# Side-chain mutations in a nanobody against an Icd-like protein

A glutamate in a helix near the C-terminus stands out in the binding site on the host cell division inhibitor Icd-like protein of Enterobacteriaceae. The starting nanobody (VHH) gathers CDR2 residues around this charge, while covering the largely nonpolar strands nearby. All structures and mutational effects described here come from computation, and none has been measured experimentally.

Target sequence: MATTLTPSHPQFVFVFAAVRRADRKPRICMLRAVAGDEHAARLSLVRDYILSFAGRLPVAEVRA

Starting nanobody: QVQLQESGGGLVQPGGSLRLSCAASGFTIRHYLMYWVRQAPEKGLEWVSTISPSGRYPYYKDSVKGRFTVSRDNAKNTLYLQMNSLKPEDAAQYYCAADDISYYDNPEYRGQGTQVTVSS

Here is the predicted structure of the unmutated complex.
Amino acid sequence: MATTLTPSHPQFVFVFAAVRRADRKPRICMLRAVAGDEHAARLSLVRDYILSFAGRLPVAEVRA
Amino acid sequence: QVQLQESGGGLVQPGGSLRLSCAASGFTIRHYLMYWVRQAPEKGLEWVSTISPSGRYPYYKDSVKGRFTVSRDNAKNTLYLQMNSLKPEDAAQYYCAADDISYYDNPEYRGQGTQVTVSS
């Protein structure tokens, strides 16, 4: 089981303000995804959530 | 006990300015992503601004860019929102909130809010 998925570009933590589509009473939660760009970050979440871009952080900032 | 307390709202004319504060007690905001949301009856709840734990990376909803400035003072355990060039559509109850972005599905903390009213 070998993987070749080492990205050649920086990865960021993308932060979204999100409302779950299924919720009857909307409540904002902050979601994050690690990705190389915003489009990729949205793809895994957009099915279940209404998303507003709320930040892009370097990985070091999250761990600090 | 954990608390966020917003203040600084009020009544202002279009084009005016307000500075909101959000004081935290019972925890330190130093490691938290801090953000502002607002709620108006006809628009529902919407995100306004986010600032990274260090304060180095602020982000804004497009309609407020250039008019609002988010900042934080981690030593005073306080988040700020400077609102300039206020418009009637900015009128809302403003809430600050804290999210520890180191963990998924963390409980977030949210204050009771402060009202911003913009009259013509």

Numbering is sequential along each chain and follows no antibody scheme. Each trial mutates the incumbent, the best nanobody so far, and only an improvement is carried forward.

## Trial 1: S52A

S52 in CDR2 lies against target E61 and hydrogen-bonds to it. With alanine, predicted binding is about the same. A52 keeps the contact without the hydrogen bond, suggesting that the hydroxyl contributes little.

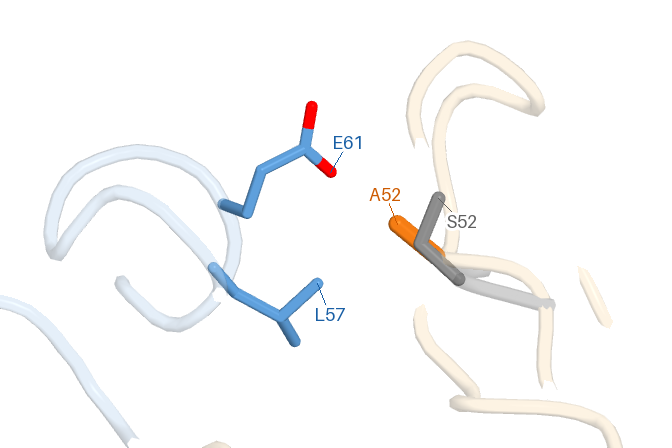
S52A near target L57 and E61, with the old side chain gray, the new one orange and target residues blue. Only one of the repeated predictions is pictured each time, with dashes for its possible hydrogen bonds; a bond that most other predictions lack is treated as absent in the text.

## Trial 2: Y59D

Y59 in CDR2 spans target F53, A54, G55 and R56, and hydrogen-bonds to the R56 backbone. Aspartate is predicted to destabilize the complex severely. No reliable binding geometry emerges, plausibly because a short, charged group cannot replace a ring covering this strand.

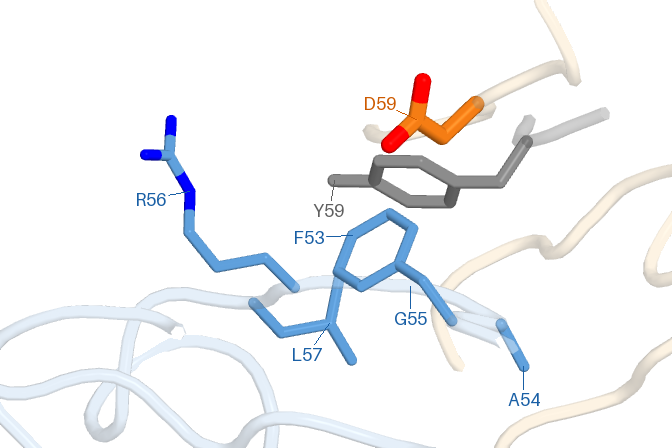
Y59D beside target residues F53 through L57.

## Trial 3: Y35V

Y35 in CDR1 rests against target M30. Predicted affinity is lower with valine. The nanobody's placement becomes uncertain, but valine may be too short to cover the methionine.

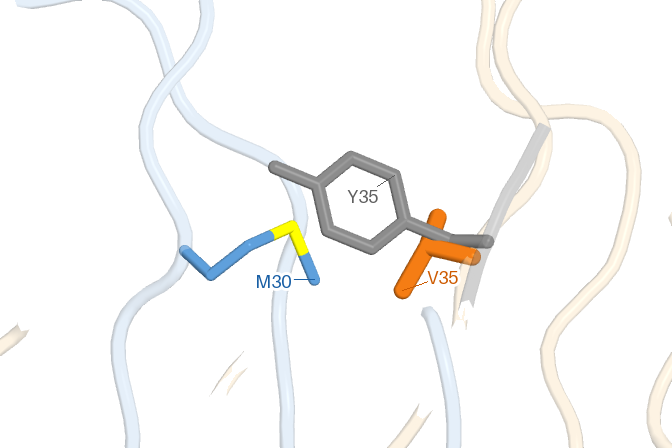
Y35V with target M30.

## Trial 4: Y59F

This mutation removes the hydroxyl from binder Y59, which covers target F53 through R56 and bonds to the R56 backbone. The predicted effect is neutral. F59 loses the bond, retains the packing and also reaches target L57. Together with Y59D, this points to the ring as the useful part.

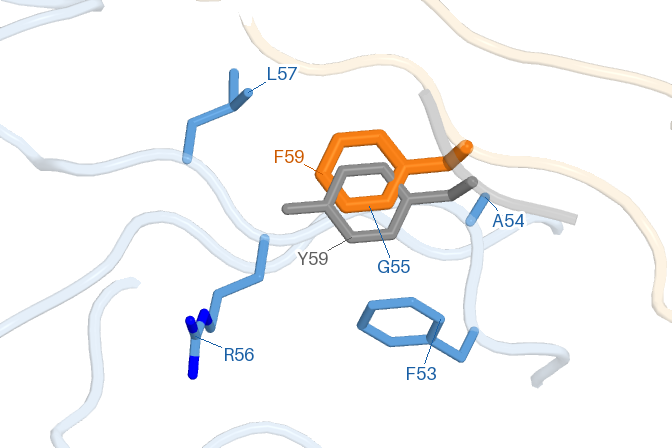
Y59F alongside target residues F53 through L57.

## Trial 5: S102A

S102 in CDR3 only grazes target V62. Alanine leaves the modelled interaction essentially unchanged. Its contact is equally marginal, probably because it adds no reach.

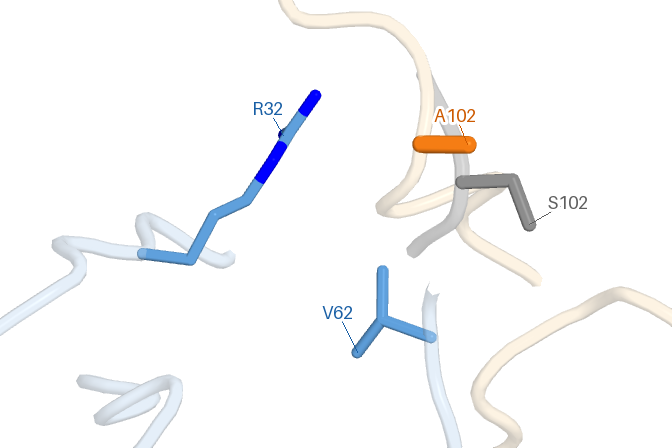
S102A with target R32 and V62.

## Trial 6: L33W

L33 in CDR1 makes a nonpolar contact with target V15. Predicted binding is weaker with tryptophan. The complex has no well-defined arrangement, and the bulky indole may crowd a space suited to leucine.

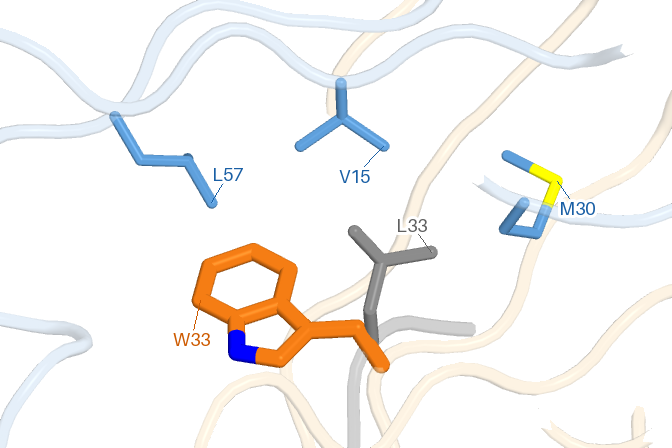
L33W near target V15, M30 and L57.

## Trial 7: L33Y

Tyrosine replaces the same binder leucine against target V15. The predicted effect is negative, and new contacts cannot be assigned reliably. Both aromatic results suggest a preference for a smaller, aliphatic side chain.

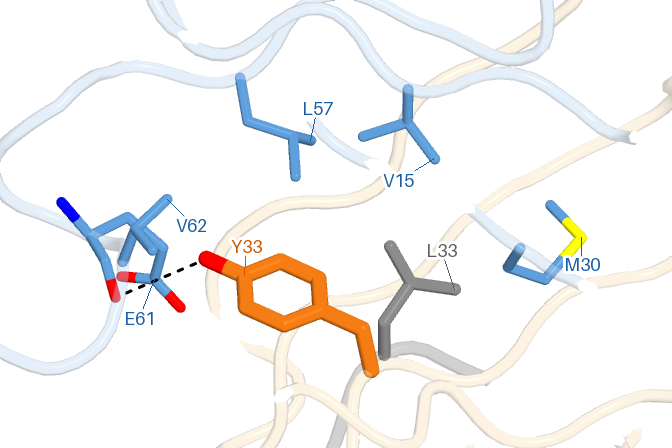
L33Y with target V15, M30, L57, E61 and V62.

## Trial 8: S52Y

Binder S52, hydrogen-bonded to target E61, becomes tyrosine. The modelled interaction gets weaker, with no dependable geometry. Since alanine is tolerated, added bulk is a likelier cause than loss of the serine's bond.

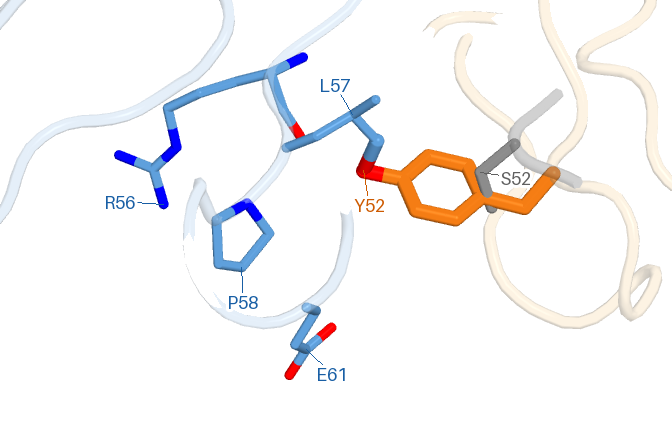
S52Y near target R56, L57, P58 and E61.

## Trial 9: Y35M

Methionine replaces the binder ring that meets target M30. This is predicted to destabilize the complex, and the binding mode is unresolved. Neither valine nor the longer methionine substitutes for tyrosine, so hydrophobicity alone seems insufficient.

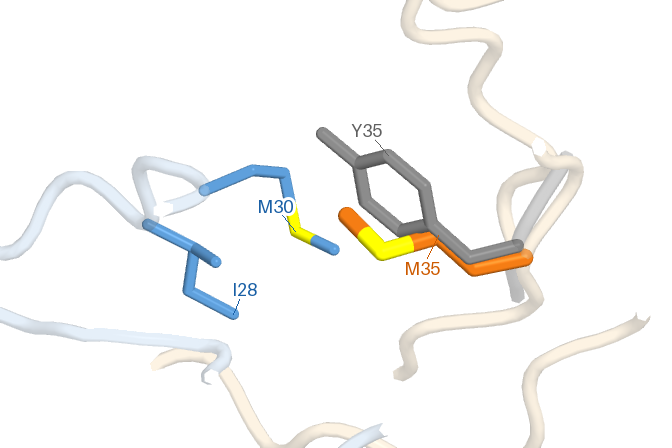
Y35M with target I28 and M30.

## Trial 10: Y104Q

Y104 in CDR3 makes only glancing contact with target R32. Predicted affinity holds steady with glutamine. Q104 hydrogen-bonds to the R32 backbone, a gain perhaps offset by the cost of removing water from these polar groups.

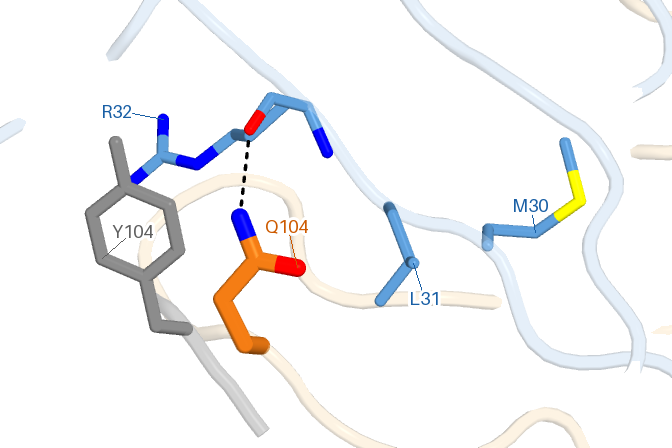
Y104Q beside target M30, L31 and R32.

## Trial 11: I101L

I101 in CDR3 contacts target R32 and V62, and its backbone hydrogen-bonds to R32. Leucine makes no appreciable difference to predicted binding. All these contacts persist, so either branching pattern appears to fit.

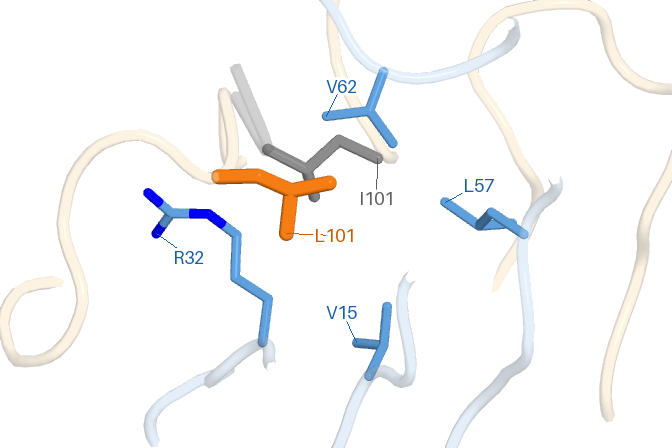
I101L with target V15, R32, L57 and V62.

## Trial 12: I29L

I29 in CDR1 has no consistent contact with the target. The predicted effect of leucine is neutral. L29 also stays off the interface, and although binder Y59 loses contact with target A54, this appears to cost little.

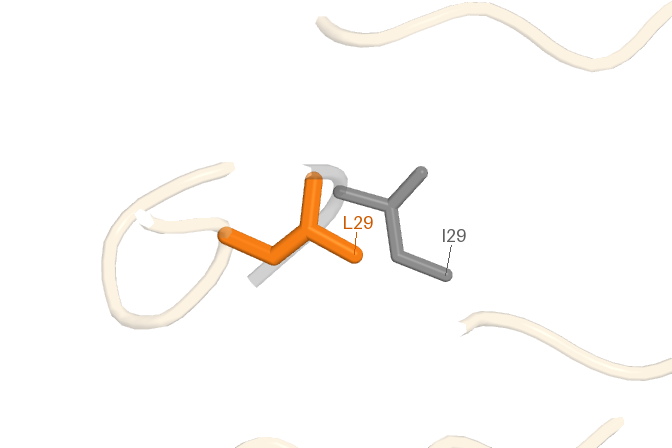
I29L, with no target residue close enough to draw.

## Trial 13: S52E

Glutamate replaces binder S52, a hydrogen-bond partner of target E61. Predicted affinity is lower, and the nanobody cannot be placed with confidence. Repulsion from E61 may contribute, although the alanine and tyrosine results suggest that size alone could account for the loss.

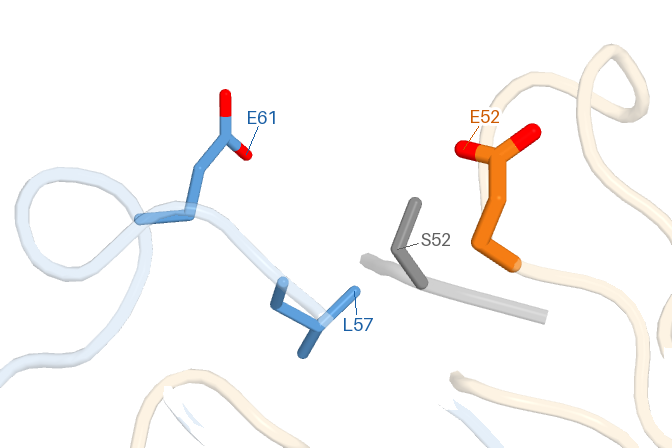
S52E near target L57 and E61.

## Trial 14: D99Y

D99 in CDR3 just brushes target M30. Tyrosine is predicted to stabilize the complex, and this variant replaces the starting design as the incumbent. Y99 sits against M30, while binder Y103 loses its backbone hydrogen bond to target R32. An aromatic ring probably suits the nonpolar, sulfur-containing methionine better than a carboxylate does.

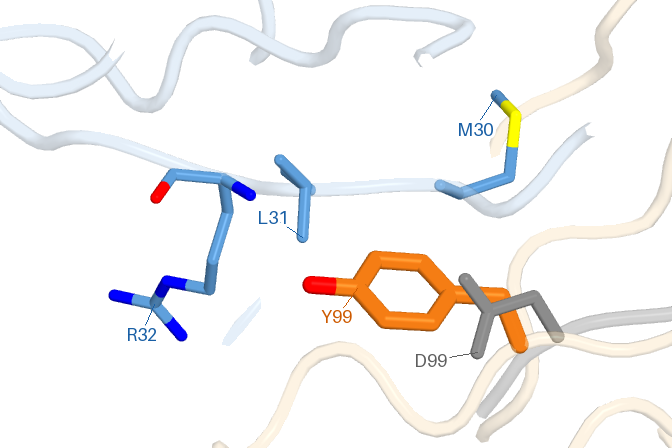
D99Y beside target M30, L31 and R32.

## Trial 15: P53S

In the incumbent, P53 of CDR2 lightly touches target L57 and E61. Predicted binding is stronger with serine, which is carried forward with D99Y. S53 has only a marginal contact with E61, so the contacts do not explain the gain. Removing proline's constraint may let the loop settle more favorably.

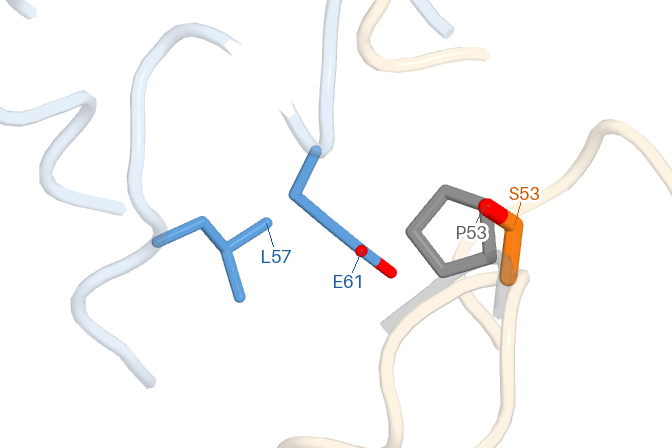
P53S with target L57 and E61.

## Trial 16: Y57R

Y57 in CDR2 lies across target L57, P58 and E61. With arginine, the modelled interaction gets much weaker. R57 retains these neighbors and forms a salt bridge with E61, but binder S52 loses its packing against L57 and E61 and its hydrogen bond to E61. The charge pair apparently cannot compensate for losing the ring and disturbing the adjacent contacts.

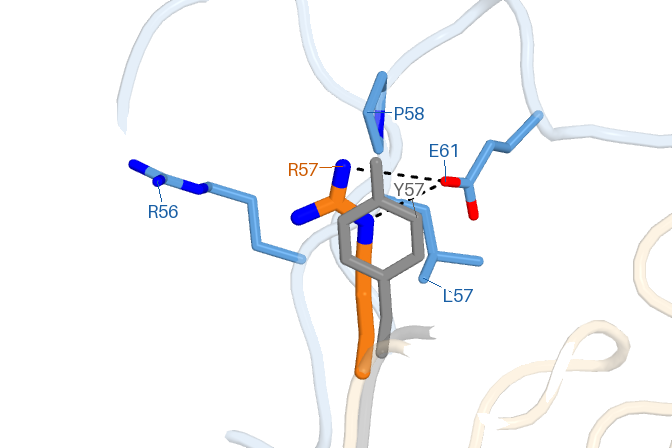
Y57R near target R56, L57, P58 and E61.

## Trial 17: Y99L

Binder Y99, which covers target M30, becomes leucine. The predicted effect is negative. L99 scarcely reaches M30, much like the original aspartate, suggesting that tyrosine's advantage involves its reach and flat face as well as any benefit of removing a charge.

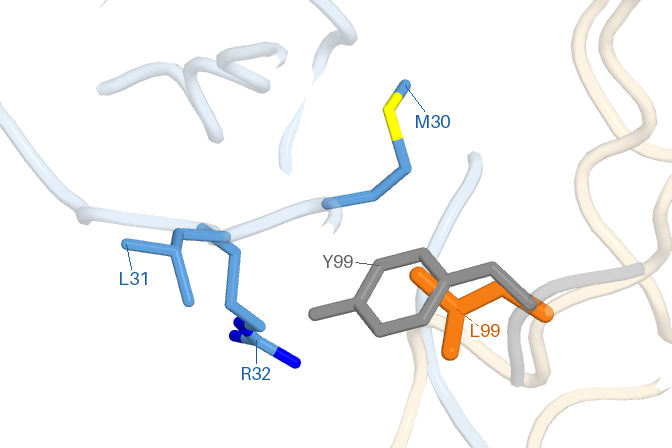
Y99L beside target M30, L31 and R32.

## Trial 18: S102V

Binder S102 now skims target R32 and V62. Predicted affinity is higher with valine, which joins D99Y+P53S in the incumbent. V102 nestles against V62, and binder E108 gains contact with target C29. Valine's branches probably supply nonpolar contact that alanine cannot, although alanine was tried in the starting design.

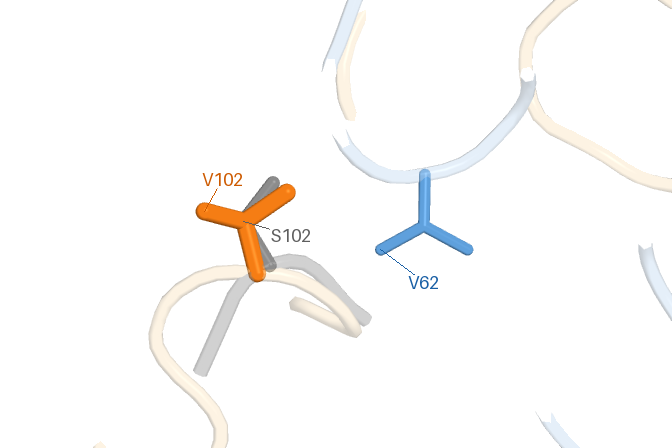
S102V with target V62.

## Trial 19: Y35L

Leucine replaces binder Y35 against target M30. Predicted binding is far weaker. L35 still contacts M30, but binder E108 loses both its contact with target C29 and its hydrogen bond to the M30 backbone. Given the valine and methionine results, tyrosine may support the surrounding interface in a way that aliphatic residues do not.

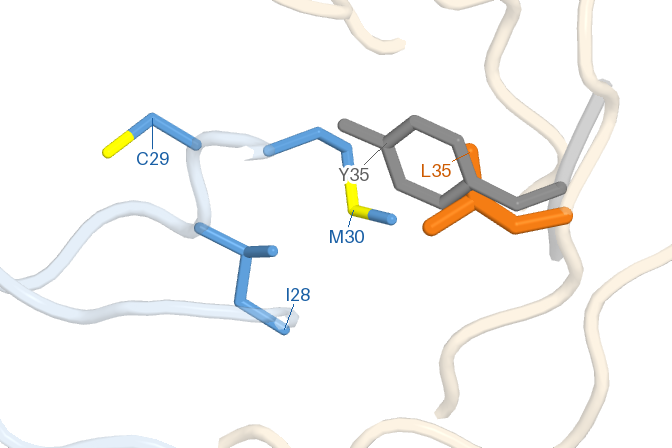
Y35L near target I28, C29 and M30.

## Final design: P53S+D99Y+S102V

The best design overall carries P53S+D99Y+S102V. Its predicted binding is far stronger than that of the starting nanobody, and its interface is modelled with confidence.

Final sequence: QVQLQESGGGLVQPGGSLRLSCAASGFTIRHYLMYWVRQAPEKGLEWVSTISSSGRYPYYKDSVKGRFTVSRDNAKNTLYLQMNSLKPEDAAQYYCAAYDIVYYDNPEYRGQGTQVTVSS

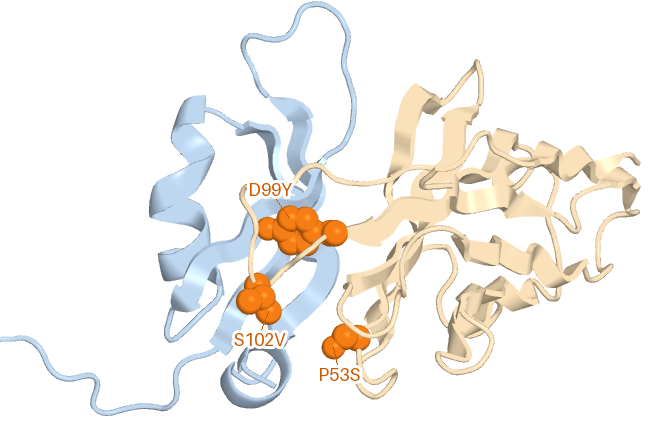
The final complex, with the target pale blue, the binder pale orange and the side chains of P53S+D99Y+S102V as orange spheres.

## What the predictions favor for this target

The predictions favor aromatic cover over the target's strands. Binder Y35 and Y99 both meet target M30, and in the final complex Y99 also contacts L31 and hydrogen-bonds to the R32 backbone. Binder position 59 takes tyrosine or phenylalanine over target F53 through R56, while binder Y57 covers target L57, P58 and E61.

Near target E61, small residues are favored: serine or alanine at binder position 52, and serine over proline at 53. Aliphatic side chains suit the target's valines, with binder L33 against V15, and binder V102 and isoleucine or leucine at 101 against V62. Framework residues V37, L45 and W47 add packing, and binder T50, S54, E108 and R110 add hydrogen bonds, though no trial tests these positions.

The predictions argue against bulky residues at binder position 52, aromatics at 33, aliphatic replacements at 35 and 99, and charged substitutes for the rings at 57 and 59, even where a salt bridge forms.